The target was protein FAM136A from Strongyloidoidea (identity inferred from orthology to a human protein; the sequence may cover only one domain).

Target sequence: MEKEQKRMMIAVNDFVEQMEKKYFRGVQKTMFECSARCVSDNYSERENVEHCIDTCGNNLQRIQNYLKNELQTLQDQLSRCAMTAYDKAIQKHGKPKSHEDVKKVEKALNEQMPTCVDDHIALLPEIEKRFISDAYNNLQ

Starting nanobody, numbered sequentially like the target rather than by an antibody scheme: QVQLVESGGGLVQAEGSLRLSCLVSGDSLSFGTLGWYRQAPGKQREFVARIGFLDTTNYADSVRGRFTISKDNSKKTLYLQMGSLQPEDTAVYYCRLDFPRSYWGQGTQVTVSS

All structures and binding outcomes below are computed predictions, and none was tested experimentally.

## Variant 1: P100T

P100, in the binder's CDR3, rested against target Y86. Replacing it with threonine was predicted to weaken binding, and the variant could not be placed reliably on the target. Proline restricts the backbone and offers a nonpolar ring to aromatic neighbours, so threonine may have compromised both the loop shape and the tyrosine contact.

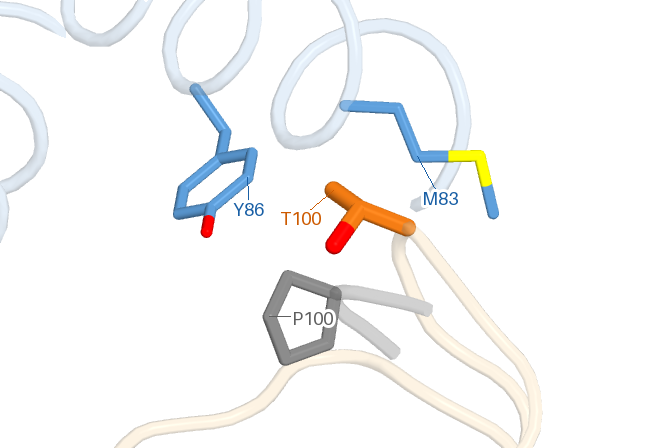
P100T beside target M83 and Y86, with the old side chain in gray, the new one in orange and target residues in blue. Each close-up shows one of several predicted models, with close polar atoms joined by dashes; the description keeps to bonds found in a majority of the models.

## Variant 2: G52N

Asparagine was introduced at CDR2 G52, which had only grazed target Q75. The modelled interface deteriorated, leaving the binding geometry uncertain. Glycine fits tight spaces and allows unusual backbone angles, and either property could have mattered beside binder F53 and L54, whose backbones hydrogen-bonded to Q75.

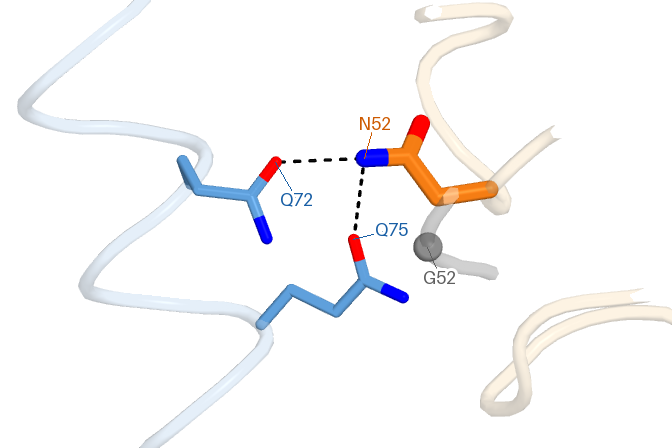
G52N with target Q72 and Q75.

## Variant 3: D98E

D98 of CDR3 made marginal contact with target M83, and glutamate lengthened it by one methylene while keeping its charge. The predicted effect was negative, and no dependable arrangement of the complex emerged. So faint a contact does not explain the result, although aspartate may have helped to shape the loop.

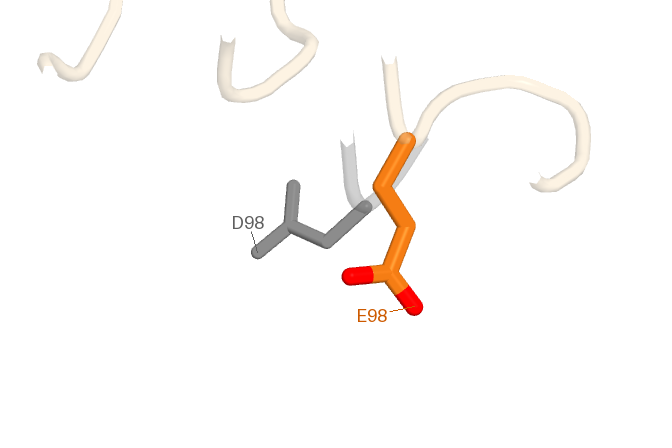
D98E, with no target residue near enough to be drawn.

## Variant 4: L29S

CDR1 L29, which had no persistent contact with the target, was changed to the small, polar serine. This was predicted to impair binding, and the nanobody's placement became doubtful. With no direct contact to lose, the effect was perhaps indirect, a larger side chain being needed to support CDR1.

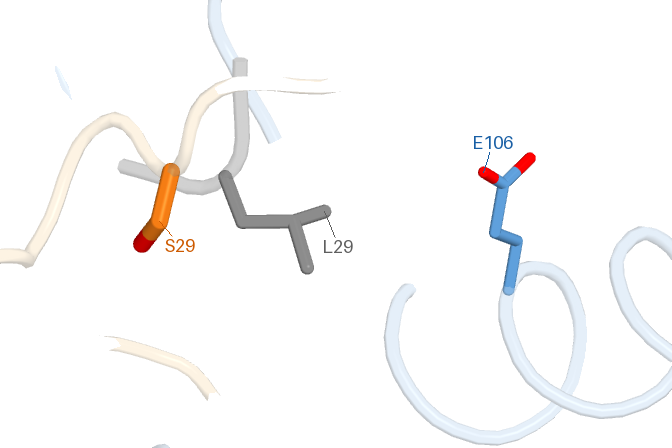
L29S near target E106.

## Variant 5: F31D

The next substitution put aspartate at CDR1 F31. The phenylalanine nestled among target M1, E4, Q5, L78, M113 and V117, and its backbone hydrogen-bonded to target S79. The change was predicted to be harmful and yielded no trustworthy model of the complex. A short carboxylate would probably leave this largely hydrophobic pocket underfilled while being costly to strip of water.

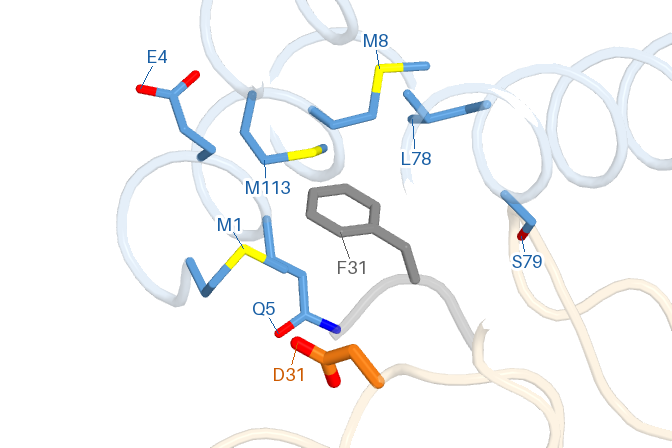
F31D laid onto the baseline's pose, with target M1, E4, Q5, M8, L78, S79 and M113.

## Variant 6: F99L

In CDR3, F99 lay against target M1, A82 and M83. With leucine in its place, the modelled interface deteriorated and the binding mode was unresolved. Hydrophobicity alone was apparently insufficient, suggesting that this patch suited the size or flat face of the phenyl ring.

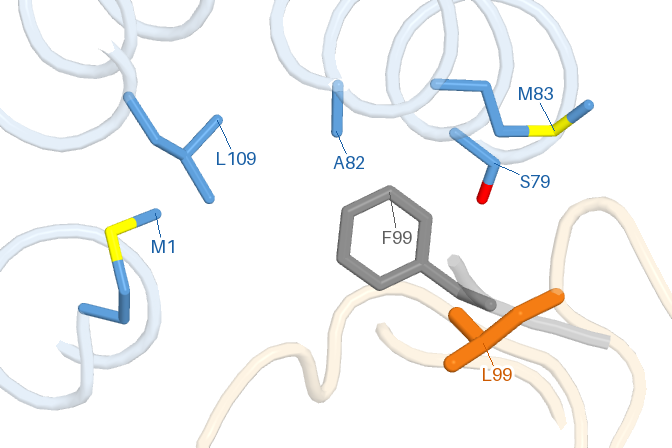
F99L with target M1, S79, A82, M83 and L109.

## Variant 7: F99H

Histidine was then tried at F99, against the same target residues M1, A82 and M83. It was predicted to weaken binding, and its contacts could not be assigned with confidence. Imidazole is flat but smaller and more polar than phenyl. Together with the leucine result, this suggested a preference for a side chain both large and nonpolar.

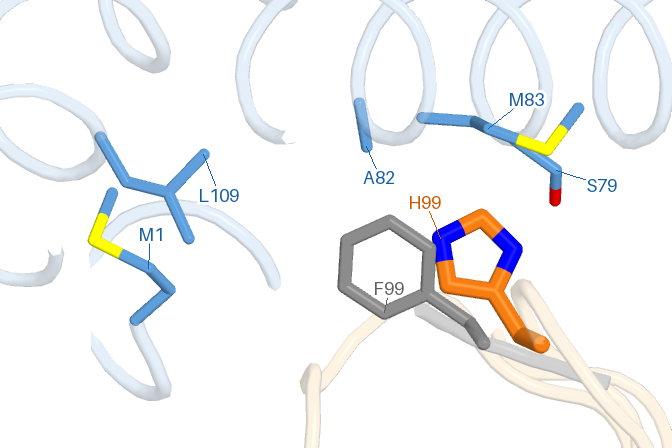
F99H with target M1, S79, A82, M83 and L109.

## Variant 8: L29Y

Tyrosine replaced CDR1 L29, which lacked a stable partner on the target. The substitution was predicted to be harmless but offered no advantage, so the baseline kept leucine. Y29 likewise made no lasting target contact. Its tolerance, in contrast to serine, was consistent with a need for hydrophobic bulk within the loop.

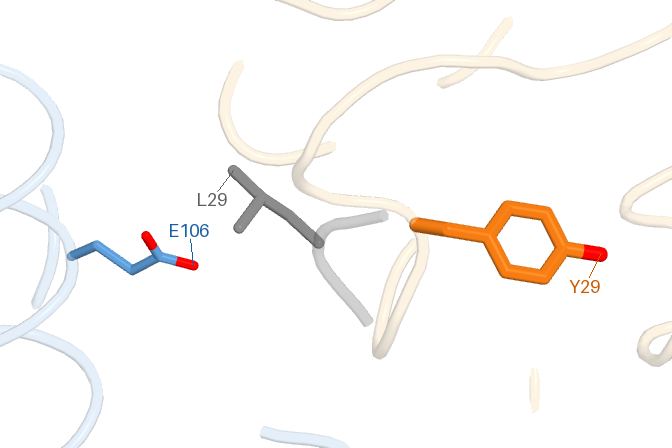
L29Y near target E106.

## Variant 9: G52D

G52, at the edge of contact with target Q75, was next changed to aspartate. The predicted effect was negative, with no well-defined docking position. Because neutral asparagine had also been unfavourable, the likelier cause was crowding or lost backbone freedom rather than charge.

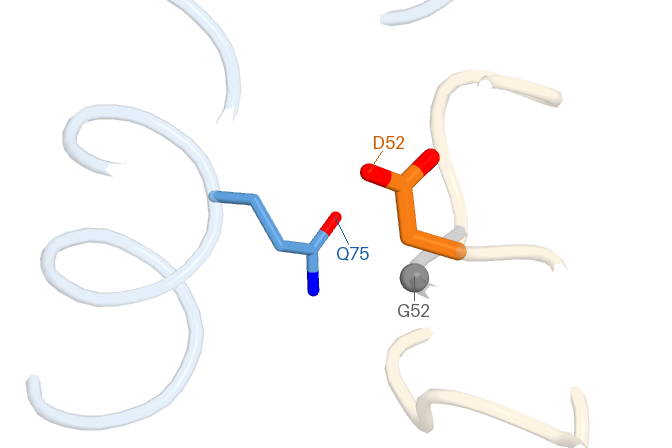
G52D beside target Q75.

## Variant 10: F53Y

CDR2 F53 leaned on target Q75 and L78 and made a backbone hydrogen bond to Q75. Tyrosine, which adds only a hydroxyl, was predicted to impair binding, and the complex was no longer modelled convincingly. The ring tip may have had too little room for that group, or no suitable hydrogen-bond partner.

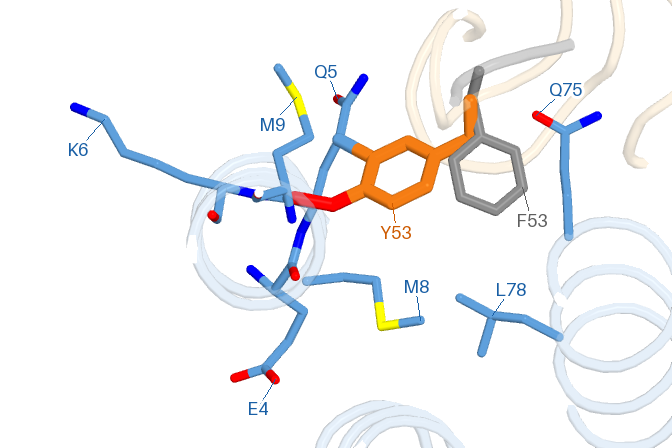
F53Y with target E4, Q5, K6, M8, M9, Q75 and L78.

## Variant 11: S28V

Valine was substituted for CDR1 S28, which had no consistent contact with the target. The modelled interface improved greatly, and this variant became the baseline.

V28 itself made no steady target contact, but its neighbours' interactions changed. Binder D27 lost an unfavourable proximity to the like-charged target E106 and hydrogen-bonded to target H99, while binder L29 came to rest on E106. The backbone hydrogen bond of binder F31 moved from target S79 to Q5. Valine is β-branched and limits backbone conformations, so it plausibly settled CDR1 into a better-fitting shape.

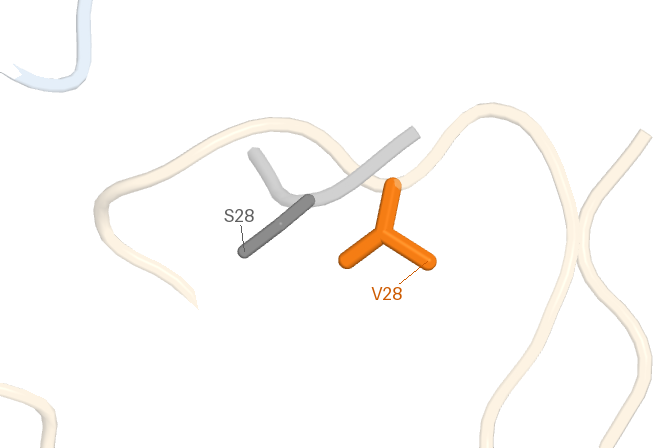
S28V, with no target residue close enough to be shown.

## Variant 12: T56L

In the S28V baseline, CDR2 T56 hydrogen-bonded to target Q72 and Q75. Exchanging it for leucine was predicted to strengthen binding, and the substitution was carried forward alongside S28V.

L56 gave up those hydrogen bonds and instead lay against target L71 and Q75. Exposed hydrogen bonds compete with water and often contribute little, so covering a target leucine and the aliphatic part of a glutamine was probably the better use of this position.

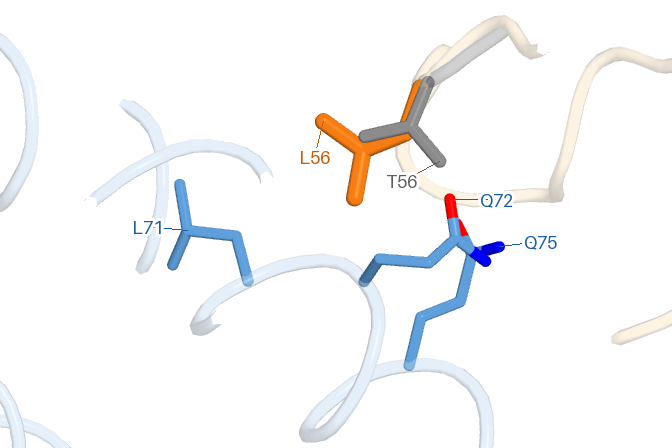
T56L with target L71, Q72 and Q75.

## Variant 13: F31K

Lysine was tested at F31, which still filled the pocket of target M1, E4, Q5, L78, M113 and V117, with its backbone bonded to Q5. The predicted effect was strongly negative, and no credible bound orientation was found. Any attraction to E4 evidently did not compensate. As with aspartate, the likely cause was exchanging a broad nonpolar ring for a charge in hydrophobic surroundings.

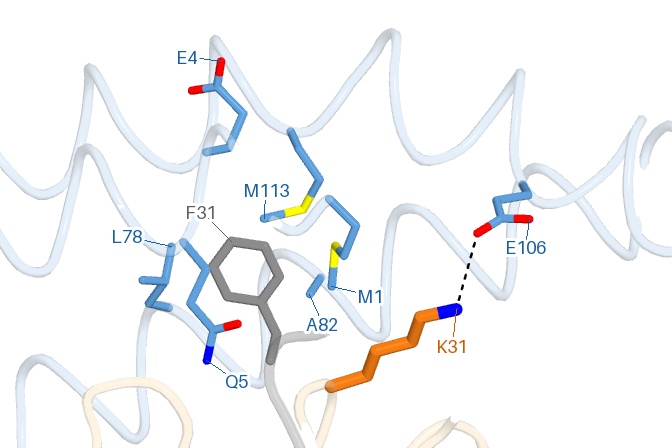
F31K with target M1, E4, Q5, L78, A82, E106 and M113.

## Variant 14: L29H

By this stage, binder L29 contacted target Y86 and E106. Changing it to histidine was predicted to impair binding severely.

H29 only brushed target M1 and E2. Binder D27 left target V102, binder S30 lost its hydrogen bond to the backbone of target E2, and the F31 backbone bond reverted from Q5 to S79. A new salt bridge between binder R50 and target D76 did not offset the damage. Histidine, like serine, may have been too polar to hold CDR1 in place, although tyrosine's tolerance had been seen only in the earlier baseline.

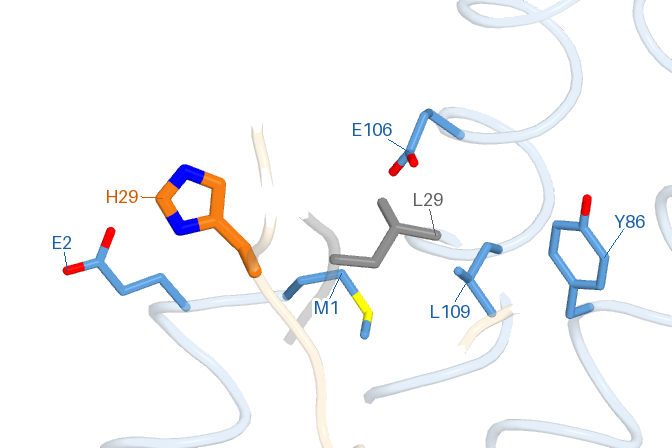
L29H with target M1, E2, Y86, E106 and L109.

## Variant 15: L54I

CDR2 L54, which touched target M8, M9, V12 and Q75 and hydrogen-bonded to Q75 through its backbone, was replaced by its isomer isoleucine. The modelled interface deteriorated.

I54 kept the same partners, so the local contacts did not explain the result. Elsewhere, binder F53 and L56 gained backbone hydrogen bonds to target Q5 and Q75, respectively, and binder F99 reached target L109. However, binder S30 lost its contacts with target E2 and Q5, and F31 lost its bond to Q5. Branching nearer the backbone may have shifted the nanobody at the expense of CDR1.

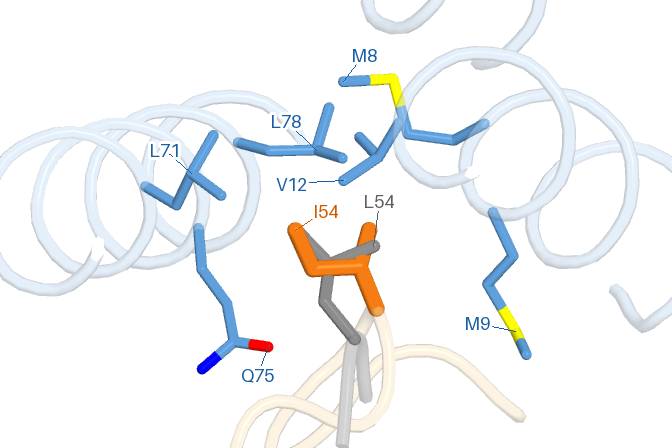
L54I with target M8, M9, V12, L71, Q75 and L78.

## Variant 16: D27G

CDR1 D27, which lay against target V102, was reduced to glycine. The predicted effect was neutral, and the baseline was retained.

G27 had no steady target contact. Binder L29 lost contact with target Y86 and E106, and binder S30 lost its bond to target E2. In return, the backbones of binder F31 and F53 bonded to target S79 and Q5, respectively, and binder F99 touched target M1. These changes seemingly balanced, implying that neither the D27 side chain nor the target contacts of L29 were indispensable.

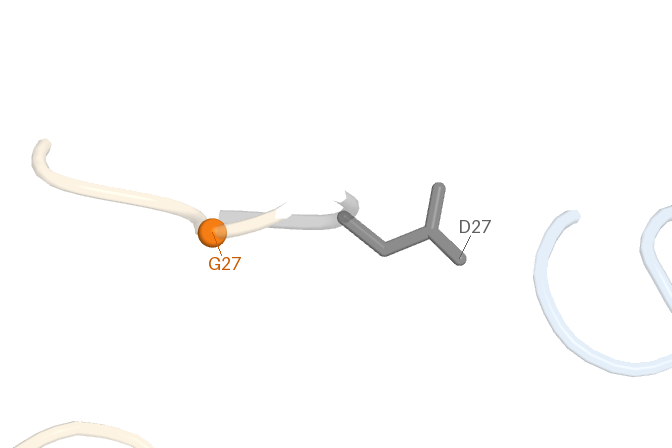
D27G with the previous binder laid onto the new pose and no target residue close enough to be drawn.

## Final design and target preferences

The best design combined S28V and T56L. Its interface was modelled with confidence, and it was predicted to bind far better than the starting nanobody.

Final sequence: QVQLVESGGGLVQAEGSLRLSCLVSGDVLSFGTLGWYRQAPGKQREFVARIGFLDLTNYADSVRGRFTISKDNSKKTLYLQMGSLQPEDTAVYYCRLDFPRSYWGQGTQVTVSS

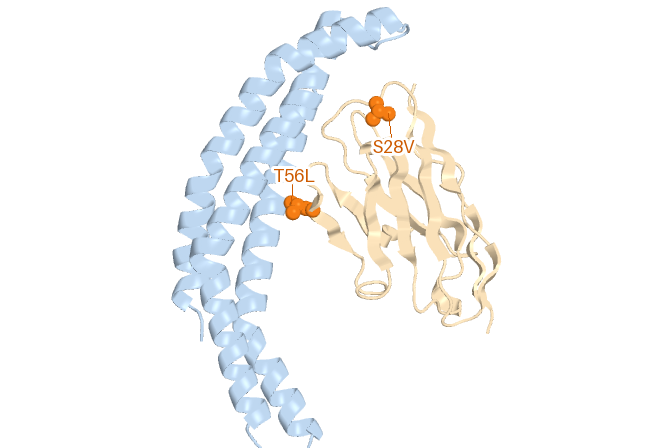
The final complex, with the target in pale blue, the binder in pale orange and side chains that differ from the start as orange spheres.

The predictions favoured large nonpolar side chains against the target's largely helical surface. Binder F31 filled the pocket containing target M1, L78, M113 and V117, while F99 covered target A82, M83 and Y86, with P100 also against Y86. In CDR2, phenylalanine was preferred at 53 beside target L78, leucine at 54 against M8, M9 and V12, and leucine at 56 against L71. Backbone hydrogen bonds from the binder to target Q5, K68 and Q75 accompanied this packing.

Positions with little direct contact also mattered, probably through loop shape. The models favoured valine at binder position 28, glycine at 52, aspartate at 98 and a bulky hydrophobic residue at 29, whereas 27 tolerated glycine. They disfavoured either charge at 31, serine or histidine at 29, leucine or histidine at 99, threonine at 100, and even the conservative substitutions F53Y, L54I and D98E.